# Substitutions in a minibinder against a gamma-glutamylcyclotransferase family protein

Target, from Liliopsida (possibly a single domain): MAHGTNHLPPPLPQNQNHISLHPSAMGTASDAPAGAAAAEDQQQQNPNPQQQQPAKRTLVFTYGTLKRGFSNHPLLQELSQGGDASFVGAAVTAPRLPLVCGPYRVPFLINLPGEGGHRVAGELYAVTPRGLARLDELEGVSRGHYERLPIAVDLAEGGCARVDAVAYYAHRDYAAELWRRSGEKGYPEYSHAVAHGYVRRKDRPQGQTFLEQIRIFVSSQS

Starting binder, 92 residues: SSDDDERRRAWVREAMRLRTLKIVALLVEDPEGQRAVERQIRELARAVEPSVPRLAALLREAAEPPRPGATPEEEAARLRELIREAERVASQ

Modelled complex:
């Protein structure tokens, strides 16, 4: 338990719409700047104040090894020192979702709402587009390891404010099998106790890819 | 009365919710979201004022724009202090 937050209170029930504070959609998934390849060249024009756009950061819900006290948290510390991440607060997922451990006790949030599971506890960070790119690389989004998808979360600090964020879910290609392999019981939190036995990437056998390790894990069934 | 106490607690819970949403807007650097939450805080202040004028005053202060030069983190700390005072006011 890296942060000393109390148990999260239940959200206040509301008939009325909560304010949806979204990070601007302008930065979402539009990595398509593939068009950015065209920008390689440049016309050196100093930006004009009239071209300013609202700064856009993405809220990222982390539930696993990026949390304070866990093995990948140093990346968030580095991003914070560089101005690319800010801690927002402890949060829980609005829907119940499966959270399981896969091979080497690696945590996986599974995008199967309504299949059981828990309101998963974690941490919310506001990250710049540059910070988000670093997180996507860690999570292997382009390699199909995890998918960055929307999630609603409730911030725990009094009043239980609900906001829209993104999280890194187990990739759709293996998520359902991983859930079944876990016995469909899930955890409410990737606590230090749940993480016991976690093996850092550098300490794992180096002859298998991440996806190969998952396929072997889900096929082992026993 | 106990009905009055329950109503004041509901207002404080809503104040906490709106404070948190403003903090989020500041941290994600979303000025439109910030202004929308500030309007809702002022709406709550108007609703509360006939019953608990001190709470309404604290809410109006929470809806003010950040002080010049304050970082989002500094403003978040100030907003948390304002609403802690609101809790004290609501509990008498």
């Amino acid at each position: 338990m890296a942060h000393g937050t109390n148990h999260l209170p239940p959200p206040l029930p509301q008939n009325q719409n909560h304010i949806s504070l979204h990070p601007s959609a302008m930065g979402t998934a539009s990595d398509a700047p593939a068009g950015a390849a065209a920008a390689e060249d440049q016309q050196q024009q100093n930006p004009n104040p009239q071209q300013q756009q609202p700064a856009k950061r993405t809220l990222v819900f982390t539930y696993g090894t990026l949390k304070r006290g866990f093995s990948n948290h140093p990346l968030l510390q580095e991003l914070s020192q560089g101005g690319d991440a800010s801690f927002v607060g402890a949060a829980v997922t609005a829907p119940r979702l499966p959270l399981v451990c896969g091979p080497y006790r690696v945590p996986f949030l599974i995008n199967l709402p309504g299949e059981g599971g828990h309101r998963v506890a974690g941490e919310l960070y506001a990250v710049t587009p540059r910070g988000l790119a670093r997180l996507d690389e860690l999570e292997g989004v382009s390699r199909g390891h995890y998918e960055r998808l929307p999630i609603a979360v409730d911030l725990a600090e009094g009043g239980c404010a609900r906001v829209d964020a993104v999280a890194y879910y187990a990739h759709r290609d293996y998520a359902a099998e991983l859930w079944r392999r876990s016995g469909e019981k899930g955890y409410p939190e990737y606590s230090h106790a749940v993480a016991h036995g976690y093996v850092r990437r550098k300490d794992r056998p180096q002859g298998q890819t991440f996806l190969e390790q998952i396929r072997i894990f889900v096929s082992s069934q026993s | 009365s106990s009905d009055d106490d329950e109503r004041r607690r509901a207002w404080v819970r809503e104040a906490m919710r709106l404070r948190t949403l403003k903090i989020v807007a500041l941290l994600v650097e979303d000025p439109e979201g910030q202004r929308a939450v500030e309007r809702q805080i002022r709406e709550l202040a108007r609703a509360v004022e006939p019953s608990v004028p001190r709470l309404a005053a604290l809410l109006r202060e929470a809806a003010e724009p950040p002080r010049p030069g304050a970082t989002p983190e500094e403003e978040a700390a100030r907003l948390r202090e304002l609403i802690r005072e609101a809790e004290r006011v609501a509990s008498q």

The binder's first helix meets target strand residues Leu59, Val88, Leu155 and Val163 and the loop around Gly158 and Ala161. Salt bridges to target Arg57 and Glu157 flank this largely nonpolar contact.

All structures and binding outcomes here are computed, and none has been measured. Each variant is compared with the template, the best design so far, and its substitutions are carried forward only where stated.

## Leu21Val/Leu27Tyr

Both leucines lie in the binder's first helix, Leu21 against target Ile19 and Ala161, and Leu27 against Val88. The variant comes out far behind in the prediction.

Val21 keeps Ile19 but loses Ala161, and Tyr27 adds target Ser86. The binder shifts, and its Thr20 loses a hydrogen bond to the Glu157 backbone. Shortening one side chain while enlarging another may unseat the helix.

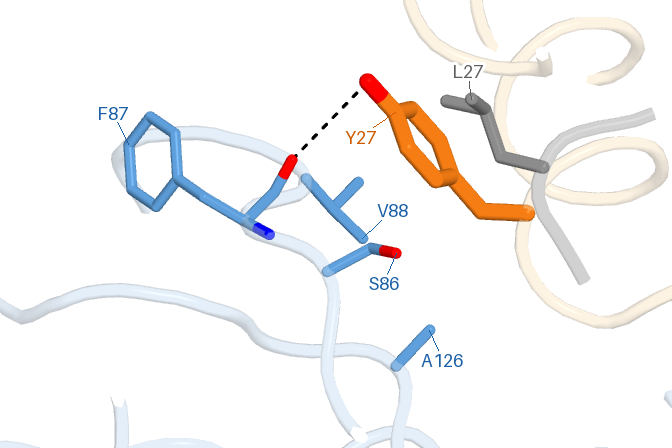
Leu27Tyr near target Ser86 and Val88, with the old side chain gray, the new one orange and target residues blue. Throughout, dashed lines are the polar contacts of just the one model drawn; the text follows the consensus of the predictions, so the two can differ.

## Val37Ile/Arg80His

Binder Val37, in the second helix, touches target Ile19, while Arg80, in the fourth, forms a salt bridge with Glu157. This pair is inferior by the score.

Neither replacement holds a steady target contact, and the pose moves. Histidine is shorter than arginine and mostly uncharged, but the lost Ile19 contact could matter as well.

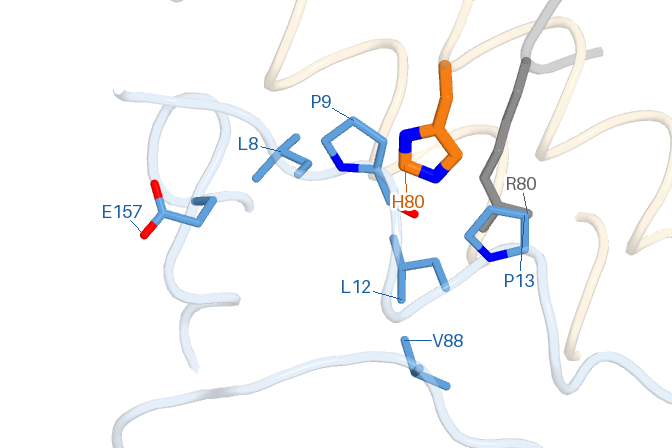
Arg80His with target Val88 and Glu157.

## Leu21Glu/Ala25Ile

Binder Leu21 rests on target Ile19 and Ala161; Ala25, a turn further along, has no stable contact. The result is expected to be a much weaker binder.

Glu21 only grazes Ile19, Ile25 finds no partner, and binder Val28 loses its backbone hydrogen bond to target Arg57. A charge probably suits the nonpolar surroundings of position 21 poorly.

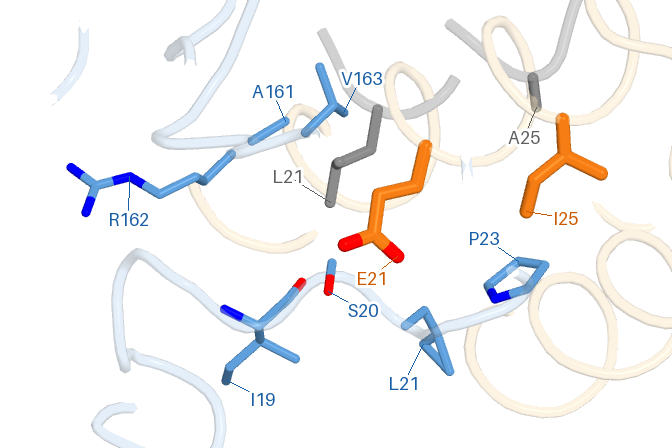
Leu21Glu/Ala25Ile near target Ile19, Leu21 and Ala161.

## Arg17Val/Arg80Tyr

Arg17, in the binder's first helix, lies against target Gly159 and Ala161, and Arg80 pairs with Glu157. The prediction puts this variant behind the template.

Val17 keeps both contacts and adds target Asn17, but Tyr80 merely brushes Glu157. As the binder moves, its Thr20 and Glu73 lose hydrogen bonds to Glu157 and Ser86, which may outweigh the added contact.

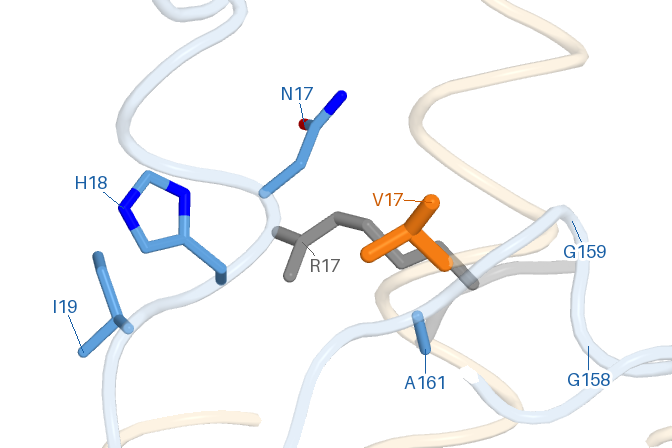
Arg17Val near target Asn17, Gly159 and Ala161.

## Arg19His/Leu27Gln

In the binder's first helix, Arg19 forms a salt bridge with target Glu157 and Leu27 touches Val88. Weaker binding is predicted.

His19 has no lasting contact. Gln27 stays on Val88 and hydrogen-bonds to the target's Phe87 backbone, but the pose shifts and binder Thr20 loses Leu155 and Glu157. The new polar bond may not repay the loss of leucine's hydrophobic surface.

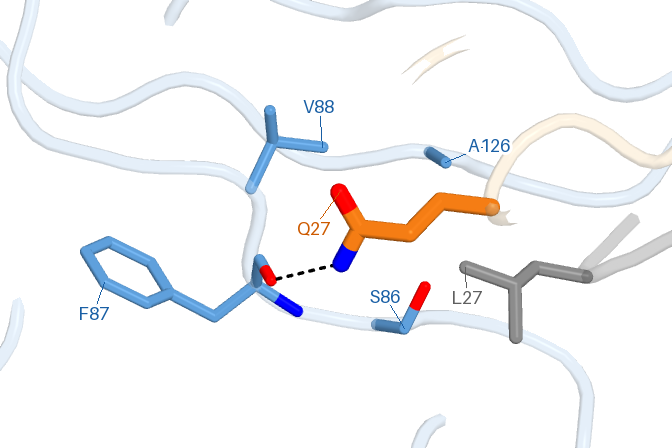
Leu27Gln beside target Phe87 and Val88.

## Trp11Phe/Asp30Trp

Neither binder Trp11, in the first helix, nor Asp30, in the loop after it, steadily touches the target. The variant comes out ahead in the prediction and becomes the template.

Phe11 makes no contact, but Trp30 settles against target Ile19, Leu21, Pro54 and Ala55. In the adjusted pose, binder Val28 and Glu29 gain backbone hydrogen bonds with target Lys56. The large ring probably anchors the loop on this nonpolar patch, although a contribution from Phe11 cannot be excluded.

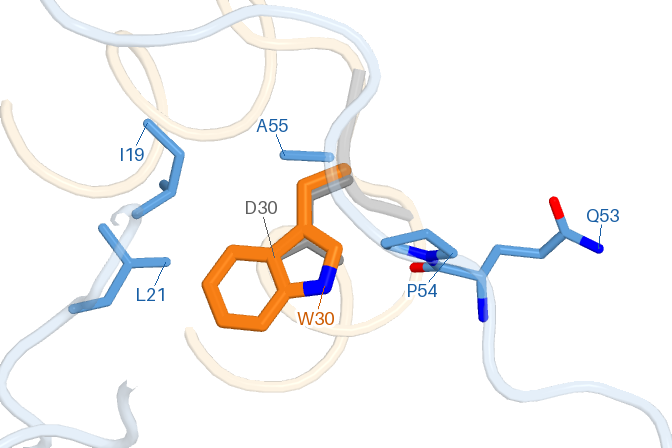
Asp30Trp with target Ile19, Leu21, Pro54 and Ala55, the old binder overlaid on the new pose.

## Ala36Glu/Ile83Val

Binder Ala36 and Ile83, in the second and fourth helices, have no regular target partners. The score is essentially unchanged.

The new residues also stay out of the interface, which likely explains the tolerance.

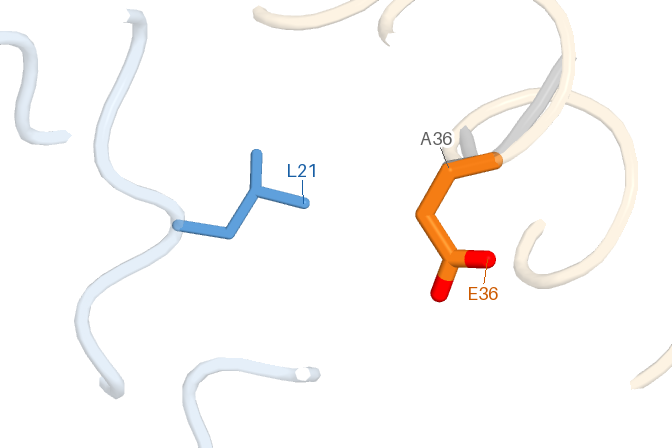
Ala36Glu near target Leu21, with the old binder laid onto the new pose.

## Trp30Gly/Glu32Ala

Binder Trp30 covers target Ile19, Leu21, Pro54 and Ala55, and Glu32, early in the second helix, touches Gln52. The variant is far inferior by the score.

Both positions lose contact, and the displaced binder also gives up Leu59, Val88 and the salt bridge from its Arg19. Glycine offers no side chain and loosens the loop, making it the likelier cause.

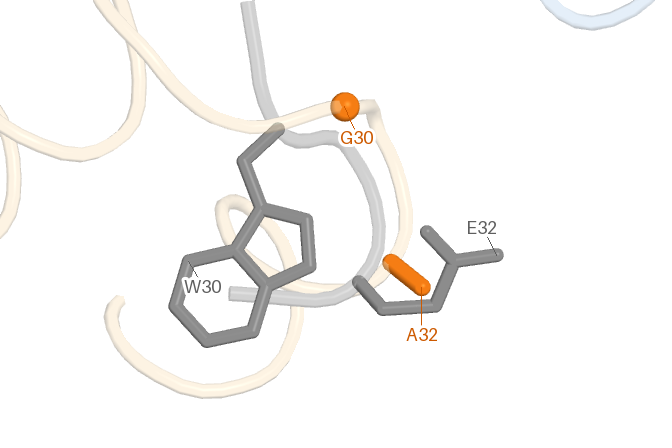
Trp30Gly/Glu32Ala, with the old binder superimposed on the new pose.

## Arg19Met/Glu87Asn

Binder Arg19 pairs with target Glu157, while Glu87, in the fourth helix, has no steady contact. This variant is expected to be a stronger binder, and it becomes the template.

Neither Met19 nor Asn87 engages the target, and binder Arg80 loses its own salt bridge to Glu157. The contacts do not explain the gain. They do suggest that these bridges are dispensable, so the earlier losses with Arg19 and Arg80 substitutions may have had other causes.

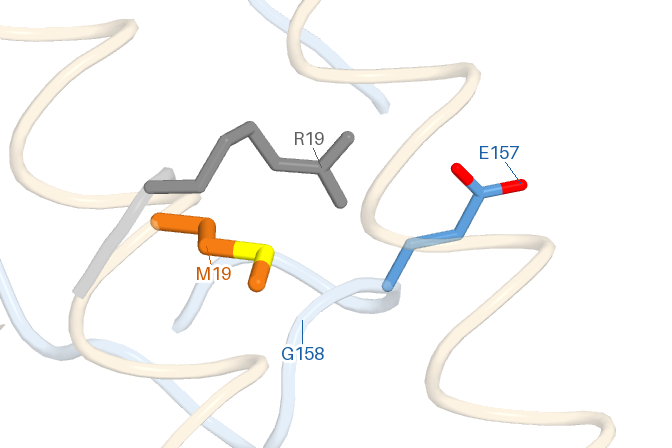
Arg19Met near target Glu157 and Gly158.

## Leu27Val/Trp30Asp

Binder Leu27 touches target Val88. In this template, Trp30 lies against target Leu21, His22, Pro23, Pro54 and Ala55 and hydrogen-bonds to the Gln53 backbone. The variant falls far behind in the prediction.

Val27 trades Val88 for Ala126, and Asp30 forms a salt bridge with target Lys56, but the backbone bonds to Lys56 vanish as the pose changes. An ion pair seems a poor replacement for the ring's broad coverage.

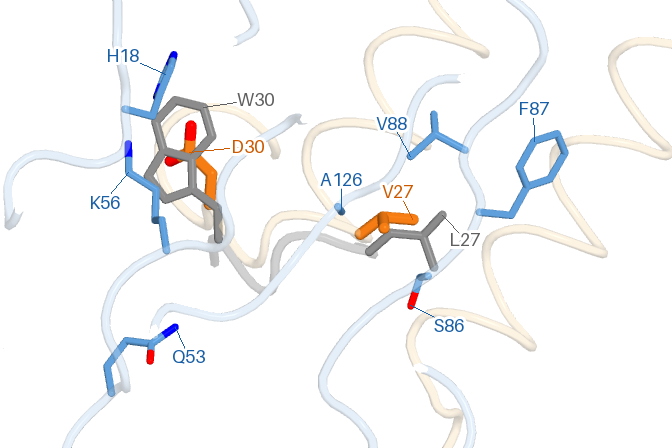
Leu27Val/Trp30Asp with target Lys56, Val88 and Ala126.

## Met16Tyr/Leu27Phe

In the binder's first helix, Met16 touches target Gly158 and Leu27 touches Val88. The modelled outcome is a weaker binder.

Tyr16 keeps Gly158 and hydrogen-bonds to the Glu157 backbone, while Phe27 adds Ser86. However, binder Glu73 loses its salt bridge with target Arg57 and its packing against Ser86. A ring at position 27 may crowd this edge of the site.

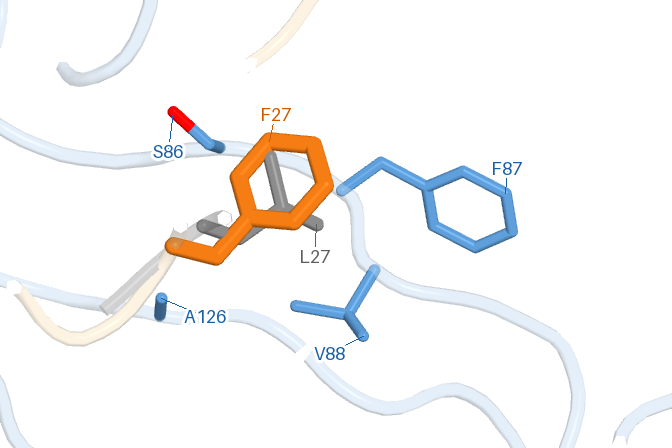
Leu27Phe beside target Ser86 and Val88.

## Leu27Glu/Trp30Tyr

Binder Leu27 sits on target Val88, and Trp30 spans the loops around Pro23 and Pro54. By the score, the variant is inferior.

Tyr30 retains target Leu21, Pro54 and Ala55 but loses His22, Pro23 and Gln53. Glu27 stays on Val88 and hydrogen-bonds to Ser86, while binder Glu73 loses Ser86 and Arg57 in a shifted pose. Both the smaller ring and the added charge could contribute.

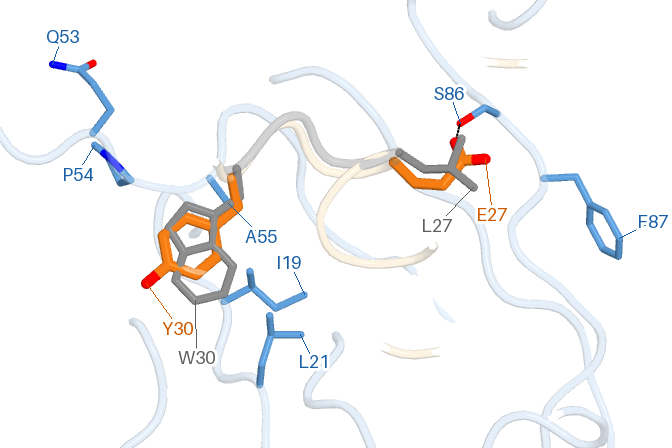
Leu27Glu/Trp30Tyr near target Leu21, Pro54, Ala55 and Ser86, with the old binder overlaid on the new pose.

## Val28Ala/Ala47Arg

Val28 ends the binder's first helix, touching target Ala55, Arg57 and Leu59 and bonding through its backbone to Lys56 and Arg57. Ala47, in the second helix, has no stable contact. The prediction leaves this variant about level with the template.

Ala28 loses the packing but keeps the backbone bonds, and Arg47 finds no partner. The main chain appears to matter most at position 28.

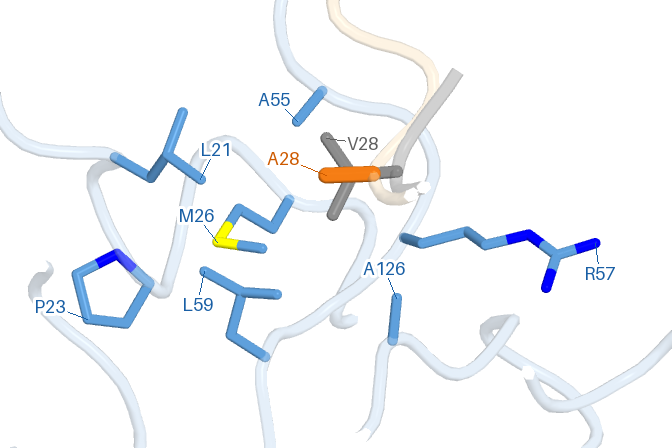
Val28Ala with target Ala55, Arg57 and Leu59.

## Glu32Asp/Glu43Leu

In the binder's second helix, Glu32 grazes target Gln52 and Glu43 makes no steady contact. Expected binding is about the same.

Asp32 hydrogen-bonds to the target's Gln53 backbone, binder Pro31 also meets Gln53, and Leu43 stays unengaged. Extra contacts with this polar loop residue seem to be worth little.

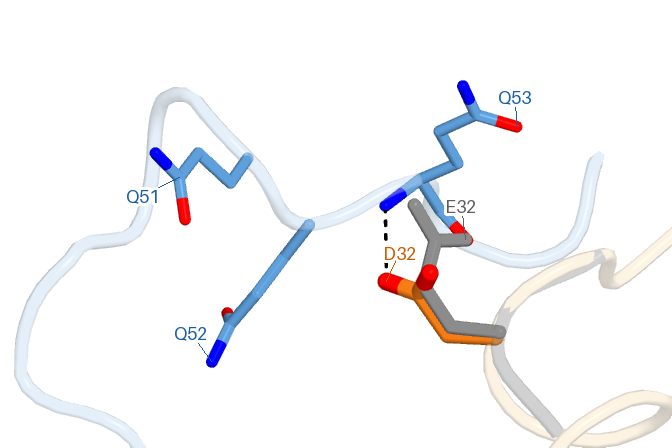
Glu32Asp near target Gln52 and Gln53, with the old binder laid onto the new pose.

## Phe11Tyr/Ala25Glu

Binder Phe11 has no regular target partner, and Ala25 lightly touches target Leu21. This variant comes out behind in the prediction.

Tyr11 remains out of contact, and Glu25 just reaches target Ile19. The binder shifts, and its Val28 loses packing against Ala55 and Arg57 and the backbone bond to Lys56. A larger, charged residue at position 25 may disturb the end of the helix.

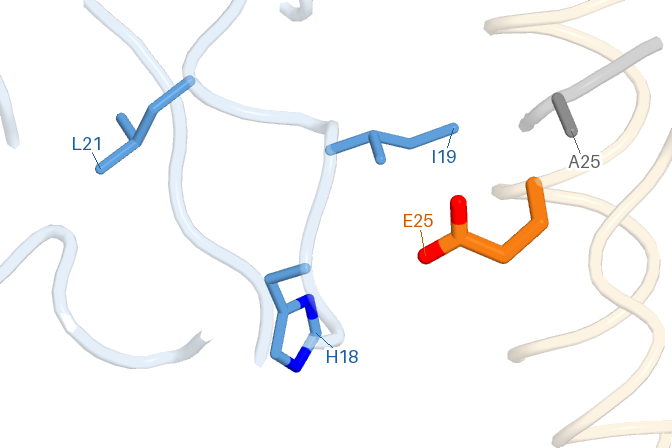
Ala25Glu near target Ile19 and Leu21.

## Val28Tyr/Ala47Ile

Binder Val28 fits among target Ala55, Arg57 and Leu59, with backbone bonds to Lys56 and Arg57, while Ala47 lacks a partner. A much weaker binder is expected.

Tyr28 touches Arg57, Thr58 and Leu59 and hydrogen-bonds to the Arg57 backbone, but the pose moves and both it and binder Glu29 lose Lys56. Ile47 makes no contact. Since alanine is tolerated at position 28, tyrosine's bulk probably pries the backbones apart.

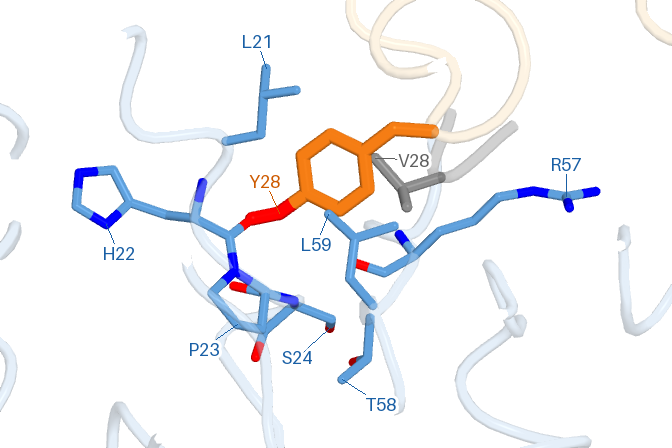
Val28Tyr with target Arg57, Thr58 and Leu59.

## Glu29Asp/Gly33Tyr

Binder Glu29, in the loop, shares a backbone hydrogen bond with target Lys56 and a salt bridge with Arg57. Gly33, in the second helix, brushes target Leu21. The variant is neither superior nor inferior by the score.

Asp29 keeps the backbone bond, and Tyr33 reaches target Pro13 in a shifted pose. The Arg57 bridges from binder positions 29 and 73 both disappear, so they may be expendable, unless Tyr33 compensates.

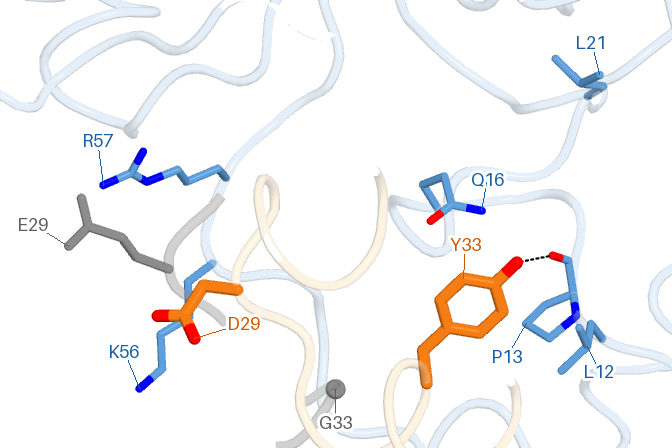
Glu29Asp/Gly33Tyr with target Pro13, Lys56 and Arg57.

## Leu21Lys/Pro31Val

Binder Leu21 rests on target Ala161, and Pro31, opening the second helix, skims Gln53. The prediction places this variant far behind.

Neither new residue holds a contact, the binder moves, and its Glu29 loses the backbone bond to Lys56. Position 21 again appears to need leucine's nonpolar bulk, though removing proline may also loosen the turn.

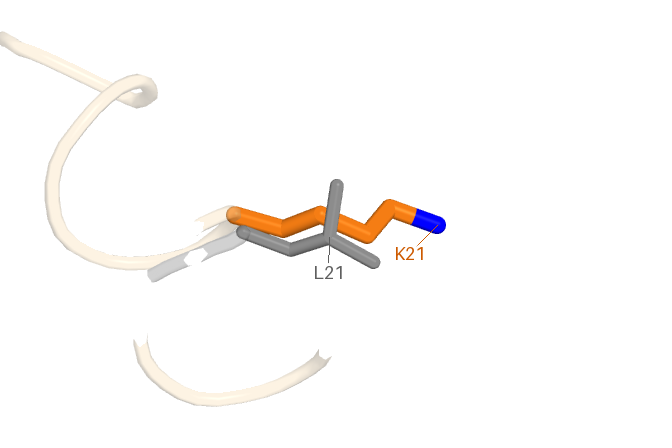
Leu21Lys, with the old binder superimposed on the new pose.

## What this target wants from a binder

The best design carries Trp11Phe/Arg19Met/Asp30Trp/Glu87Asn. It is far superior to the starting binder by the score, and its interface is predicted with confidence.

Final binder: SSDDDERRRAFVREAMRLMTLKIVALLVEWPEGQRAVERQIRELARAVEPSVPRLAALLREAAEPPRPGATPEEEAARLRELIREANRVASQ

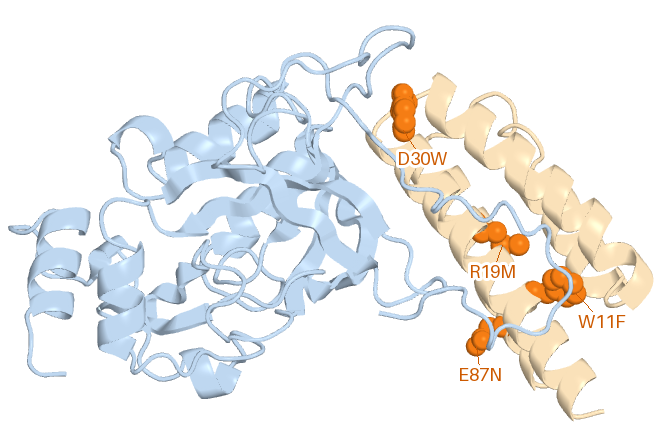
The final complex, with the target pale blue, the binder pale orange and side chains that differ from the start as orange spheres.

The predictions favor a large aromatic residue at binder position 30, with tryptophan the best of those tried, covering target Leu21, His22, Pro23, Pro54 and Ala55. Beside it, binder positions 28 and 29 should keep their backbone bonds to target Lys56 and Arg57, with a small side chain such as valine or alanine at 28.

Along the binder's first helix, they favor leucine at 21, against target Ala161, and at 27, against Val88. Every variant replacing either leucine fares worse, although each also carries another substitution. Binder Thr20 and Val24, never varied, complete this face against target Leu155, Ala161, Leu59 and Val163.

Salt bridges to target Glu157 and Arg57 appear less important than this fit. The predictions argue against charge at binder positions 21 and 27, rings at 27 and 28, anything larger than alanine at 25, and a small residue at 30.